# Shaping a nanobody against a dinitrogenase cofactor biosynthesis protein

The target is a dinitrogenase iron-molybdenum cofactor biosynthesis protein from Bacillota, or possibly one domain of it.

Target sequence: MRIAVAVDGEIIAAHFGRCEKYLIYDIECSNIISKKVIPNPGHTPGFLPQFLHDMGVNCLIAGGMGIRAQELFSRRGIDVVLGANGPADRAVDNFIKGKLKPGVYENTCSRGEDHDCSHHPGEKKK

Starting nanobody sequence: QVQLQESGGGLVQAGGSLRLSCAKSGRTFNIFIMGWFRQAPGKEREFVAAIMWHLGSTNYADSVKGRFTILRDKGMNTAYLQMNSLEPEDTAVYYCAASRSLTFSESDFSFWGQGTQVTVSS

Structure prediction before any mutation:
Amino acid sequence: MRIAVAVDGEIIAAHFGRCEKYLIYDIECSNIISKKVIPNPGHTPGFLPQFLHDMGVNCLIAGGMGIRAQELFSRRGIDVVLGANGPADRAVDNFIKGKLKPGVYENTCSRGEDHDCSHHPGEKKK
Amino acid sequence: QVQLQESGGGLVQAGGSLRLSCAKSGRTFNIFIMGWFRQAPGKEREFVAAIMWHLGSTNYADSVKGRFTILRDKGMNTAYLQMNSLEPEDTAVYYCAASRSLTFSESDFSFWGQGTQVTVSS
């Protein structure tokens, strides 16, 4: 399978579409067999789901994503992990081991933001 | 909404085998774990088996290890429970379950099928 991680440097970016780059991990038999760097193409959010789909990405890991973008990823059959943070390599290793526990992510557009209702994970505590 | 449909239940004699199927449909997006639970009459629902959808790693209850195997076919959006060496104590309603969690935890399953009856006669 192929996992993309939205990153700034080696750290998971707060928003899937405003990151510096994507790290692309190829995984076979529960092992990372390839890691590649793909610069963020800098296109509109509607472009990114198709771009990653055409690369054969099965899952995207990011800090946040708006509801409209989540729908576009869903139409492309790309699963998304939201509320993730910290080093990308650790998140992918934890994903493989079934140990990845992303933070609570609440996607609200209460501020009327347009395309990607970006929110900080876990802003409301319980 | 994700929908889970079980099939393959029935009556079997002790020592026999059955294979249960669970097809997911509708909003199957972000289903990272599929599993099987069972509930015998007068008992609490208990965990049987789970599979990590993308990578295929598995977890089993101790009572079924070596006898039951969970499998999935990603192309068919289907999980399976192969049940071998069935015992009368395996008699229960078997439920397919799904989770959007990335970690295996018996408490994290949010979506459930209607259940299928398995009856093992002595």
């Amino acid at each position: 399978m192929r996992i993309a991680v939205a990153v700034d440097g080696e750290i998971i970016a707060a928003h899937f579409g405003r990151c510096e780059k994507y790290l692309i991990y190829d995984i076979e038999c529960s092992n990372i067999i390839s890691k590649k760097v793909i610069p963020n193409p800098g296109h509109t959010p509607g472009f990114l789901p198709q771009f990653l789909h055409d690369m054969g990405v099965n899952c995207l890991i990011a800090g946040g994503m708006g509801i409209r973008a989540q729908e576009l990823f869903s139409r492309r059959g790309i699963d998304v992990v939201l509320g993730a943070n910290g080093p990308a390599d650790r998140a992918v290793d934890n994903f493989i081991k079934g140990k990845l526990k992303p933070g609570v992510y609440e996607n609200t557009c209460s501020r009327g933001e347009d395309h990607d209702c970006s929110h900080h994970p876990g802003e409301k505590k319980k | 909404q994700v929908q889970l449909q079980e099939s393959g239940g029935g009556l079997v004699q002790a020592g026999g085998s059955l294979r249960l199927s669970c097809a997911k449909s509708g909003r199957t997006f972000n289903i990272f774990i599929m599993g099987w639970f069972r509930q015998a009459p007068g008992k609490e629902r208990e965990f049987v088996a789970a599979i990590m959808w993308h990578l295929g790693s598995t977890n089993y209850a101790d009572s079924v290890k070596g006898r039951f195997t969970i499998l999935r076919d990603k192309g068919m959006n289907t999980a399976y429970l192969q049940m071998n060496s069935l015992e009368p104590e395996d008699t229960a309603v078997y439920y397919c379950a799904a989770s959007r969690s990335l970690t295996f935890s018996e408490s994290d399953f949010s979506f459930w099928g209607q259940g299928t009856q398995v009856t093992v006669s002595s």

The target site combines hydrophobic residues, including Met1, Ile27, Val81 and Phe95, with the acidic Asp79 on a strand and a loop spanning Gly98 to Pro102. The binder initially meets it with Phe29, Asn30 and Phe32 from CDR1, His54 and Leu55 from CDR2, and Leu102 and Thr103 from CDR3. Numbering is sequential along each chain, with no antibody scheme.

All structures and outcomes here come from computation, not laboratory measurement. Each design is compared with the parent sequence, the best one so far.

## Phenylalanine 32 to isoleucine

Q: What happens on mutating phenylalanine 32 to isoleucine in CDR1?

A: The mutation is predicted to destabilize the complex greatly. Phe32 lies against target Asp79, Val81 and Phe95, whereas the mutant cannot be placed reliably. The broad ring may cover this patch in a way isoleucine cannot.

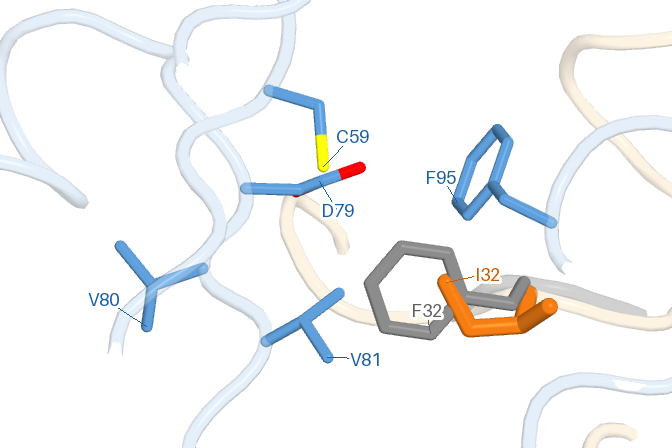
Phenylalanine 32 to isoleucine, overlaid on the parent pose near target Asp79, Val81 and Phe95, with the old side chain gray, the new one orange and target residues blue. Each close-up shows one of several predicted models, with close polar atoms joined by dashes; the text counts only contacts that most of the models share.

## Leucine 102 to proline

Q: How does leucine 102 to proline fare in CDR3?

A: It is predicted to stabilize the complex greatly, and this design becomes the parent sequence. Like leucine, proline touches target Val81, Phe95, Leu100 and Pro102. Elsewhere, binder Phe32 reaches target Val80, binder Met52 meets target Phe95, and binder Thr103 hydrogen-bonds to the target's Leu100 backbone. A more compact residue may let its neighbors settle closer.

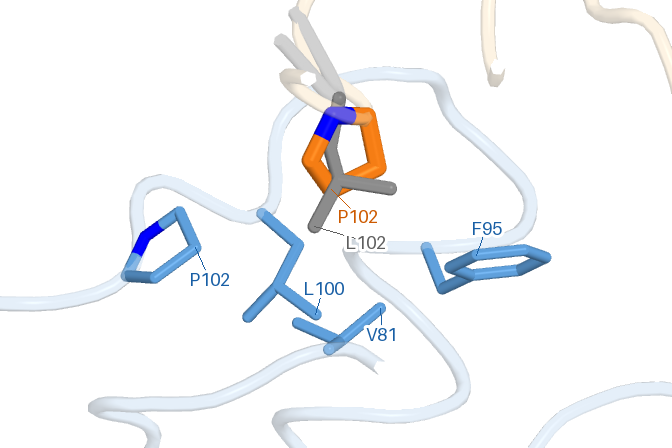
Leucine 102 to proline, with target Val81, Phe95, Leu100 and Pro102.

## Asparagine 30 to phenylalanine

Q: What does asparagine 30 to phenylalanine do in CDR1?

A: Strong destabilization is predicted. Asn30 hydrogen-bonds through its backbone to target Asp79, and through its side chain to the target's Val80 backbone. A phenyl ring cannot supply the latter bond, and the mutant's placement is uncertain.

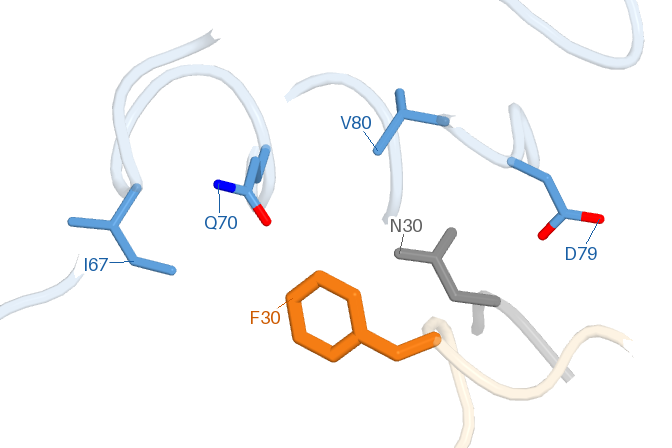
Asparagine 30 to phenylalanine, with target Ile67, Gln70, Asp79 and Val80.

## Leucine 55 to valine and serine 57 to threonine

Q: What comes of pairing leucine 55 to valine with serine 57 to threonine in CDR2?

A: The pair is predicted to stabilize the complex, and both mutations are carried forward. Val55 keeps leucine's contacts with target Met1, Ile27, Phe95 and Ile96. Where Ser57 only grazes target Ser30 and Ile96, Thr57 hydrogen-bonds to that serine and the Ile96 backbone, and rests against target Lys97. Binder His54 also reaches target Asn58 and Phe95. The closer fit may explain the gain, but neither mutation can be credited alone.

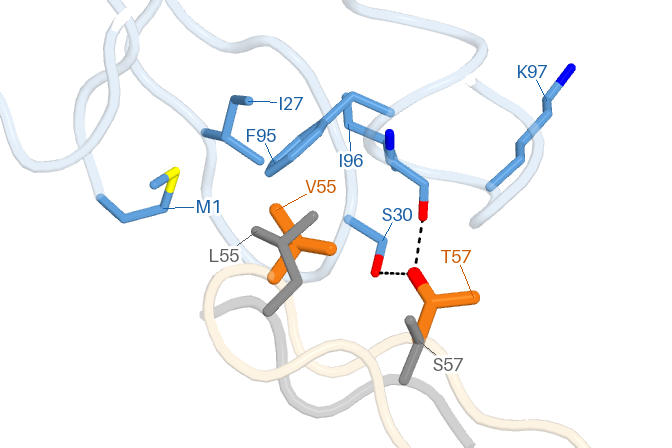
Leucine 55 to valine and serine 57 to threonine, with target Met1, Ile27, Ser30, Phe95, Ile96 and Lys97.

## Asparagine 30 to arginine

Q: What is the effect of asparagine 30 to arginine in CDR1?

A: It is predicted to destabilize the complex. Arginine preserves the hydrogen bonds to target Asp79 and Val80, and binder Phe29 gains contact with Asp79. However, binder His54 loses target Asn58, and binder Pro102 loses target Val81. Accommodating the long side chain may shift the other loops.

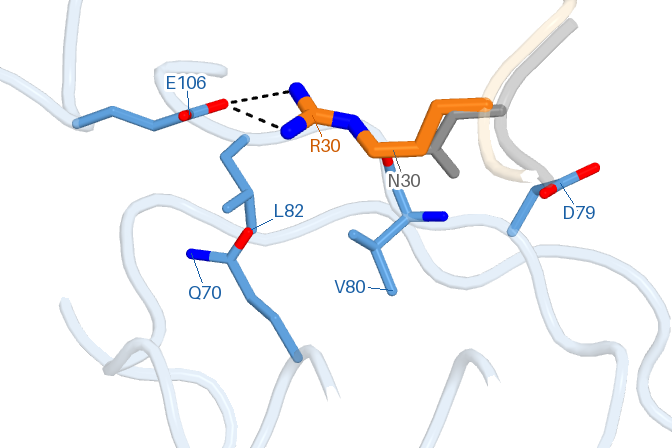
Asparagine 30 to arginine, with target Gln70, Asp79, Val80, Leu82 and Glu106.

## Histidine 54 to threonine

Q: How does the complex respond to histidine 54 to threonine in CDR2?

A: The prediction is a less stable complex. His54 touches target Met1, Asn58, Asp79 and Phe95 and hydrogen-bonds to Asp79. Threonine retains only Met1, and binder Phe32 loses target Val80. Threonine seems too short to span these polar and hydrophobic partners.

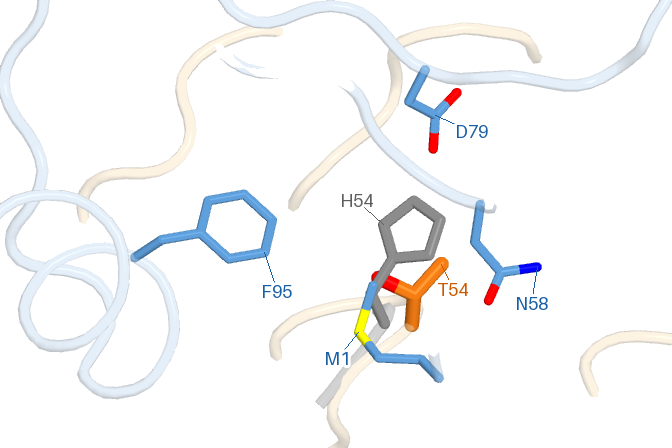
Histidine 54 to threonine, with target Met1, Asn58, Asp79 and Phe95.

## Phenylalanine 29 to isoleucine

Q: What follows from phenylalanine 29 to isoleucine in CDR1?

A: Predicted stability is about the same, so the parent sequence stays. Isoleucine keeps the contact with target Ser74 and adds Gly77 and Asp79. Touching more residues does not necessarily improve a design.

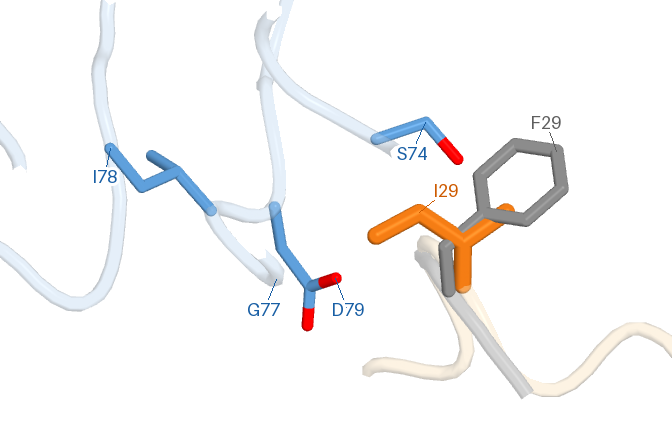
Phenylalanine 29 to isoleucine, with target Ser74, Gly77, Ile78 and Asp79.

## Phenylalanine 29 to tyrosine and glycine 56 to proline

Q: What about phenylalanine 29 to tyrosine in CDR1 with glycine 56 to proline in CDR2?

A: Together they leave predicted stability essentially unchanged, and neither is kept. Tyrosine meets target Ser74 as phenylalanine does. Gly56 has no consistent partner, and proline merely brushes target Ser30, so the interface changes little.

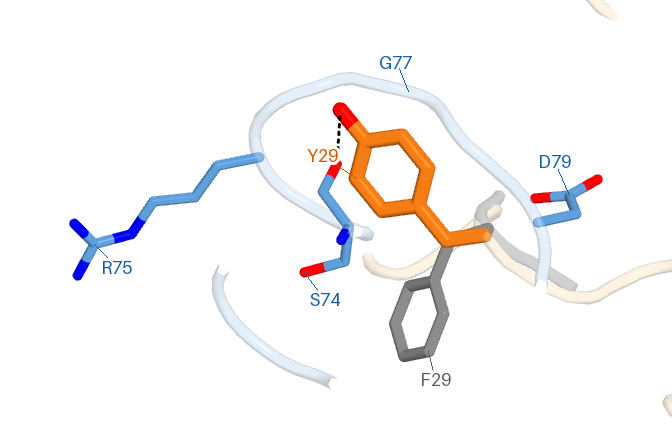
Phenylalanine 29 to tyrosine, with target Ser74, Arg75, Gly77 and Asp79.

## Phenylalanine 32 to isoleucine in the current parent sequence

Q: How does CDR1's phenylalanine 32 to isoleucine behave in this background?

A: Again it is predicted to destabilize the complex greatly. Phe32 now spans target Cys59, Asp79, Val80, Val81 and Phe95, while isoleucine reaches only Asp79 and Phe95. Binder His54 also loses target Phe95, and binder Pro102 loses target Val81, suggesting that the ring supports the other loops.

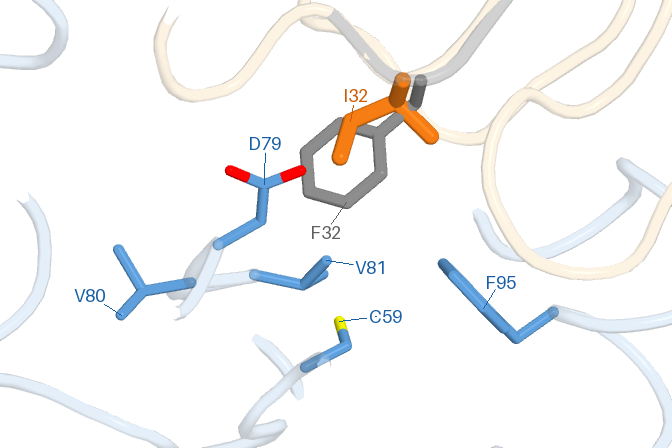
Phenylalanine 32 to isoleucine, with target Cys59, Asp79, Val80, Val81 and Phe95.

## Phenylalanine 32 to leucine and glycine 56 to serine

Q: What results from phenylalanine 32 to leucine in CDR1 plus glycine 56 to serine in CDR2?

A: This combination is predicted to destabilize the complex. Of the ring's target partners, leucine keeps only Asp79, and binder His54 loses target Phe95. Ser56, like glycine, makes no lasting contact. Lost packing at position 32 is the likelier cause, though the design does not isolate it.

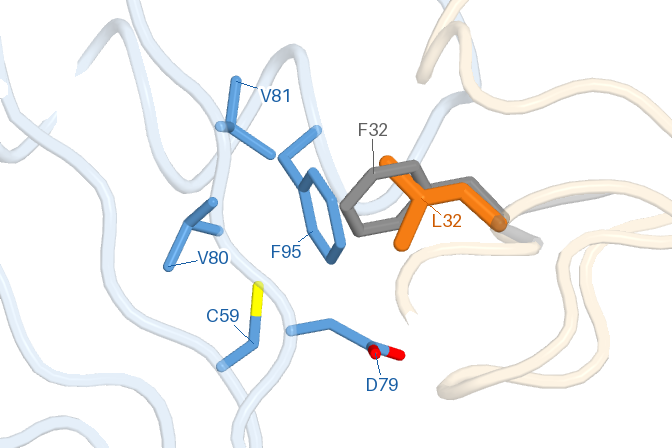
Phenylalanine 32 to leucine, with target Cys59, Asp79, Val80, Val81 and Phe95.

## Phenylalanine 29 to serine and threonine 103 to proline

Q: How do phenylalanine 29 to serine in CDR1 and threonine 103 to proline in CDR3 fare together?

A: A large destabilization is predicted, with no dependable pose. In the parent sequence, Phe29 touches target Ser74, while Thr103 bonds to the target's Leu100 backbone and lies against Lys101. Proline lacks a hydrogen-bond donor and serine offers little packing surface, so either could contribute.

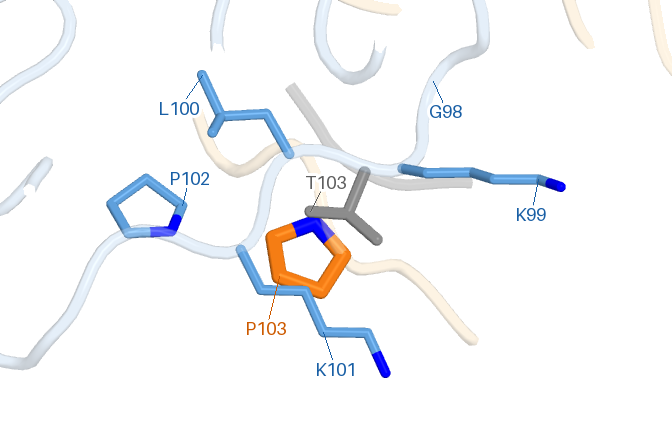
Threonine 103 to proline, overlaid on the parent pose beside target Gly98 through Pro102.

## Threonine 103 to isoleucine

Q: What does threonine 103 to isoleucine do in CDR3?

A: The mutation is predicted to destabilize the complex. Isoleucine contacts target Leu100, Lys101 and Pro102, but gives up threonine's hydrogen bond to the Leu100 backbone. The hydroxyl appears to be worth more than the added hydrophobic surface.

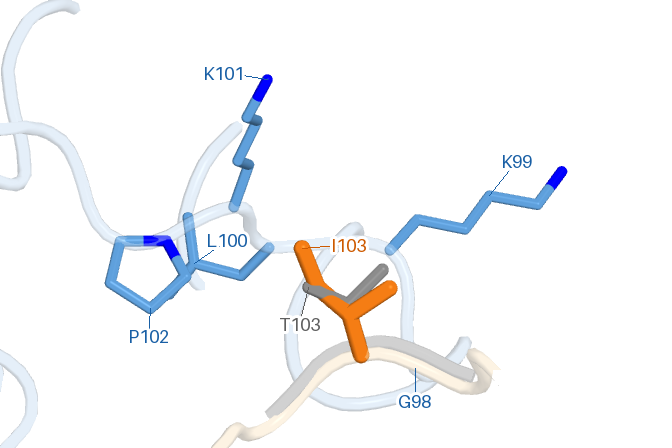
Threonine 103 to isoleucine, with target Gly98 through Pro102.

## Threonine 103 to aspartate and phenylalanine 104 to glutamate

Q: What if CDR3 carries both threonine 103 to aspartate and phenylalanine 104 to glutamate?

A: They are predicted to destabilize the complex severely, and no reliable arrangement emerges. In the parent sequence, Thr103 bonds to target Leu100, while Phe104 lies against target Lys97 and Gly98 and shares a backbone hydrogen bond with Gly98. Despite nearby target lysines, carboxylates apparently cannot replace the hydroxyl and ring together.

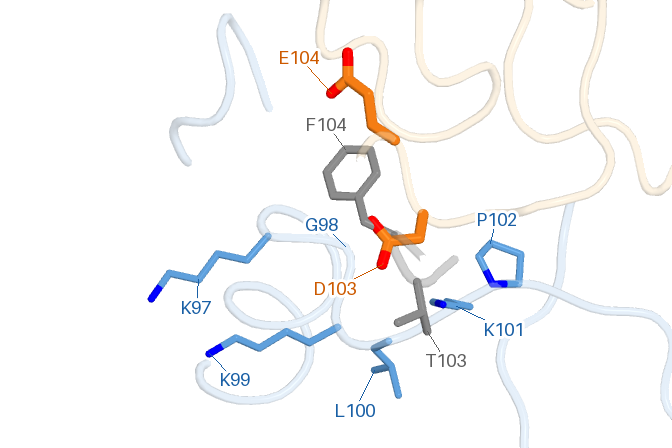
Threonine 103 to aspartate and phenylalanine 104 to glutamate, with target Lys97 through Pro102.

## Threonine 57 to serine and proline 102 to valine

Q: What comes of threonine 57 to serine in CDR2 with proline 102 to valine in CDR3?

A: Predicted stability holds about level, and the parent sequence is retained. Serine keeps the hydrogen bonds to target Ser30 and Ile96 but loses Lys97. Valine keeps proline's partners. This suggests that the bonds do not require threonine, and that proline's advantage over leucine reflects compactness more than its ring.

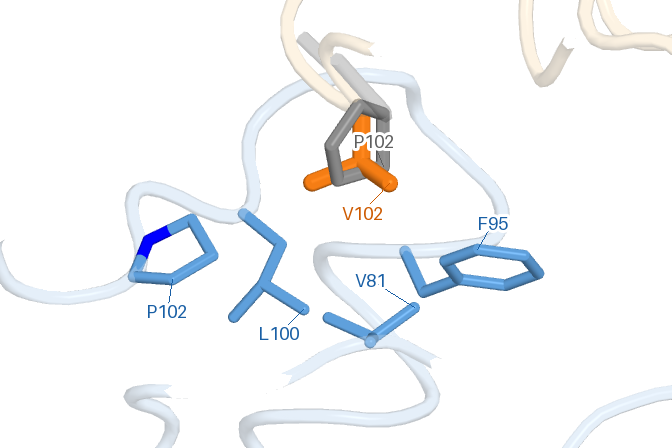
Proline 102 to valine, with target Val81, Phe95, Leu100 and Pro102.

## Phenylalanine 104 to glutamine

Q: How does phenylalanine 104 to glutamine fare in CDR3?

A: It is predicted to destabilize the complex sharply. The backbone bond to target Gly98 survives, but packing against Lys97 and Gly98 disappears, and binder Met52 loses target Phe95. The ring therefore seems important in its own right.

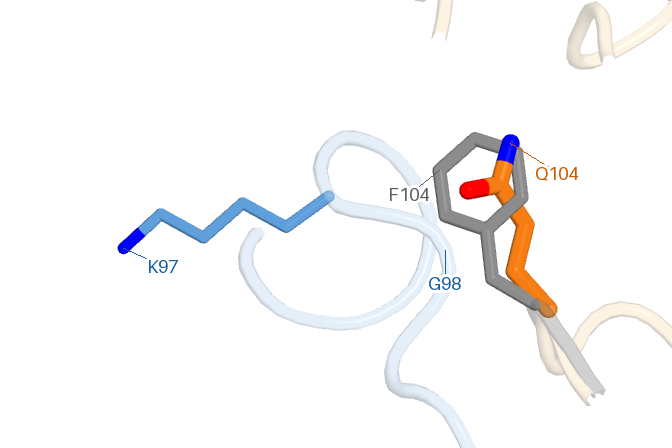
Phenylalanine 104 to glutamine, with target Lys97 and Gly98.

## Asparagine 30 to serine

Q: What follows from asparagine 30 to serine in CDR1?

A: The complex is predicted to be far less stable. Serine still bonds to the target's Val80 backbone, but engages target Asp79 through its side chain instead of its backbone. Binder Phe29 loses target Ser74, and binder His54 loses target Asn58. The shorter residue may pull the loop out of position.

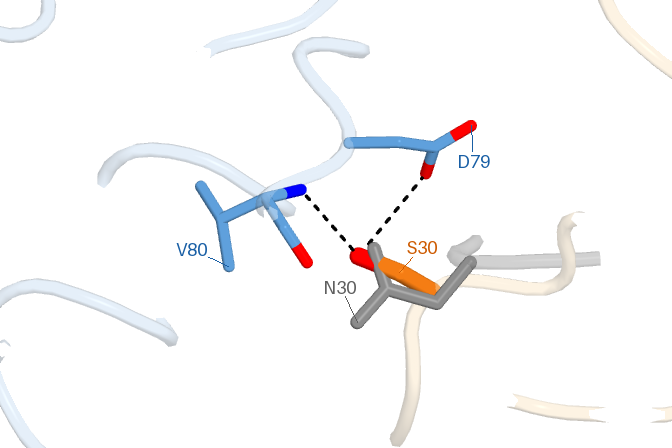
Asparagine 30 to serine, with target Asp79 and Val80.

## Asparagine 30 to aspartate

Q: What is the effect of asparagine 30 to aspartate in CDR1?

A: It is predicted to destabilize the complex greatly, leaving the pose unresolved. Although similar in shape, aspartate cannot donate asparagine's hydrogen bond to the target's Val80 backbone, and its charge probably repels target Asp79.

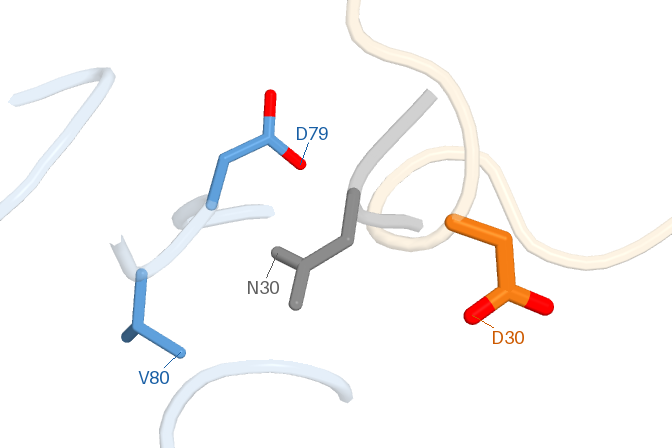
Asparagine 30 to aspartate, with target Asp79 and Val80.

## What this target wants from a binder

The best design carries leucine 55 to valine, serine 57 to threonine and leucine 102 to proline. Together they are predicted to stabilize the complex greatly relative to the start, with a confidently modelled interface.

Final nanobody sequence: QVQLQESGGGLVQAGGSLRLSCAKSGRTFNIFIMGWFRQAPGKEREFVAAIMWHVGTTNYADSVKGRFTILRDKGMNTAYLQMNSLEPEDTAVYYCAASRSPTFSESDFSFWGQGTQVTVSS

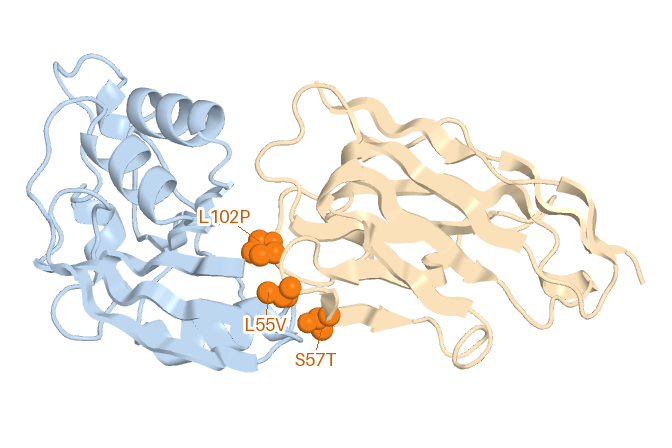
The final complex, with the target pale blue, the binder pale orange and side chains that differ from the start as orange spheres.

The predictions favor aromatic rings at binder position 32, over target Val81 and Phe95, and at position 104, against target Lys97 and Gly98. Binder position 102 suits a compact nonpolar residue, proline or probably valine. Binder Met52 and Val55 complete the packing around target Phe95.

The favored polar residues are Asn30 for target Asp79 and Val80, His54 for target Asp79, and Thr103 for the target's Leu100 backbone. A hydroxyl at binder position 57 reaches target Ser30 and Ile96. Binder position 29 tolerates isoleucine or tyrosine, and position 56 makes little contact.

The predictions argue against replacing Asn30, even with a close relative, shortening His54, removing the Thr103 hydroxyl, or trading the Phe32 and Phe104 rings for aliphatic and polar side chains, respectively.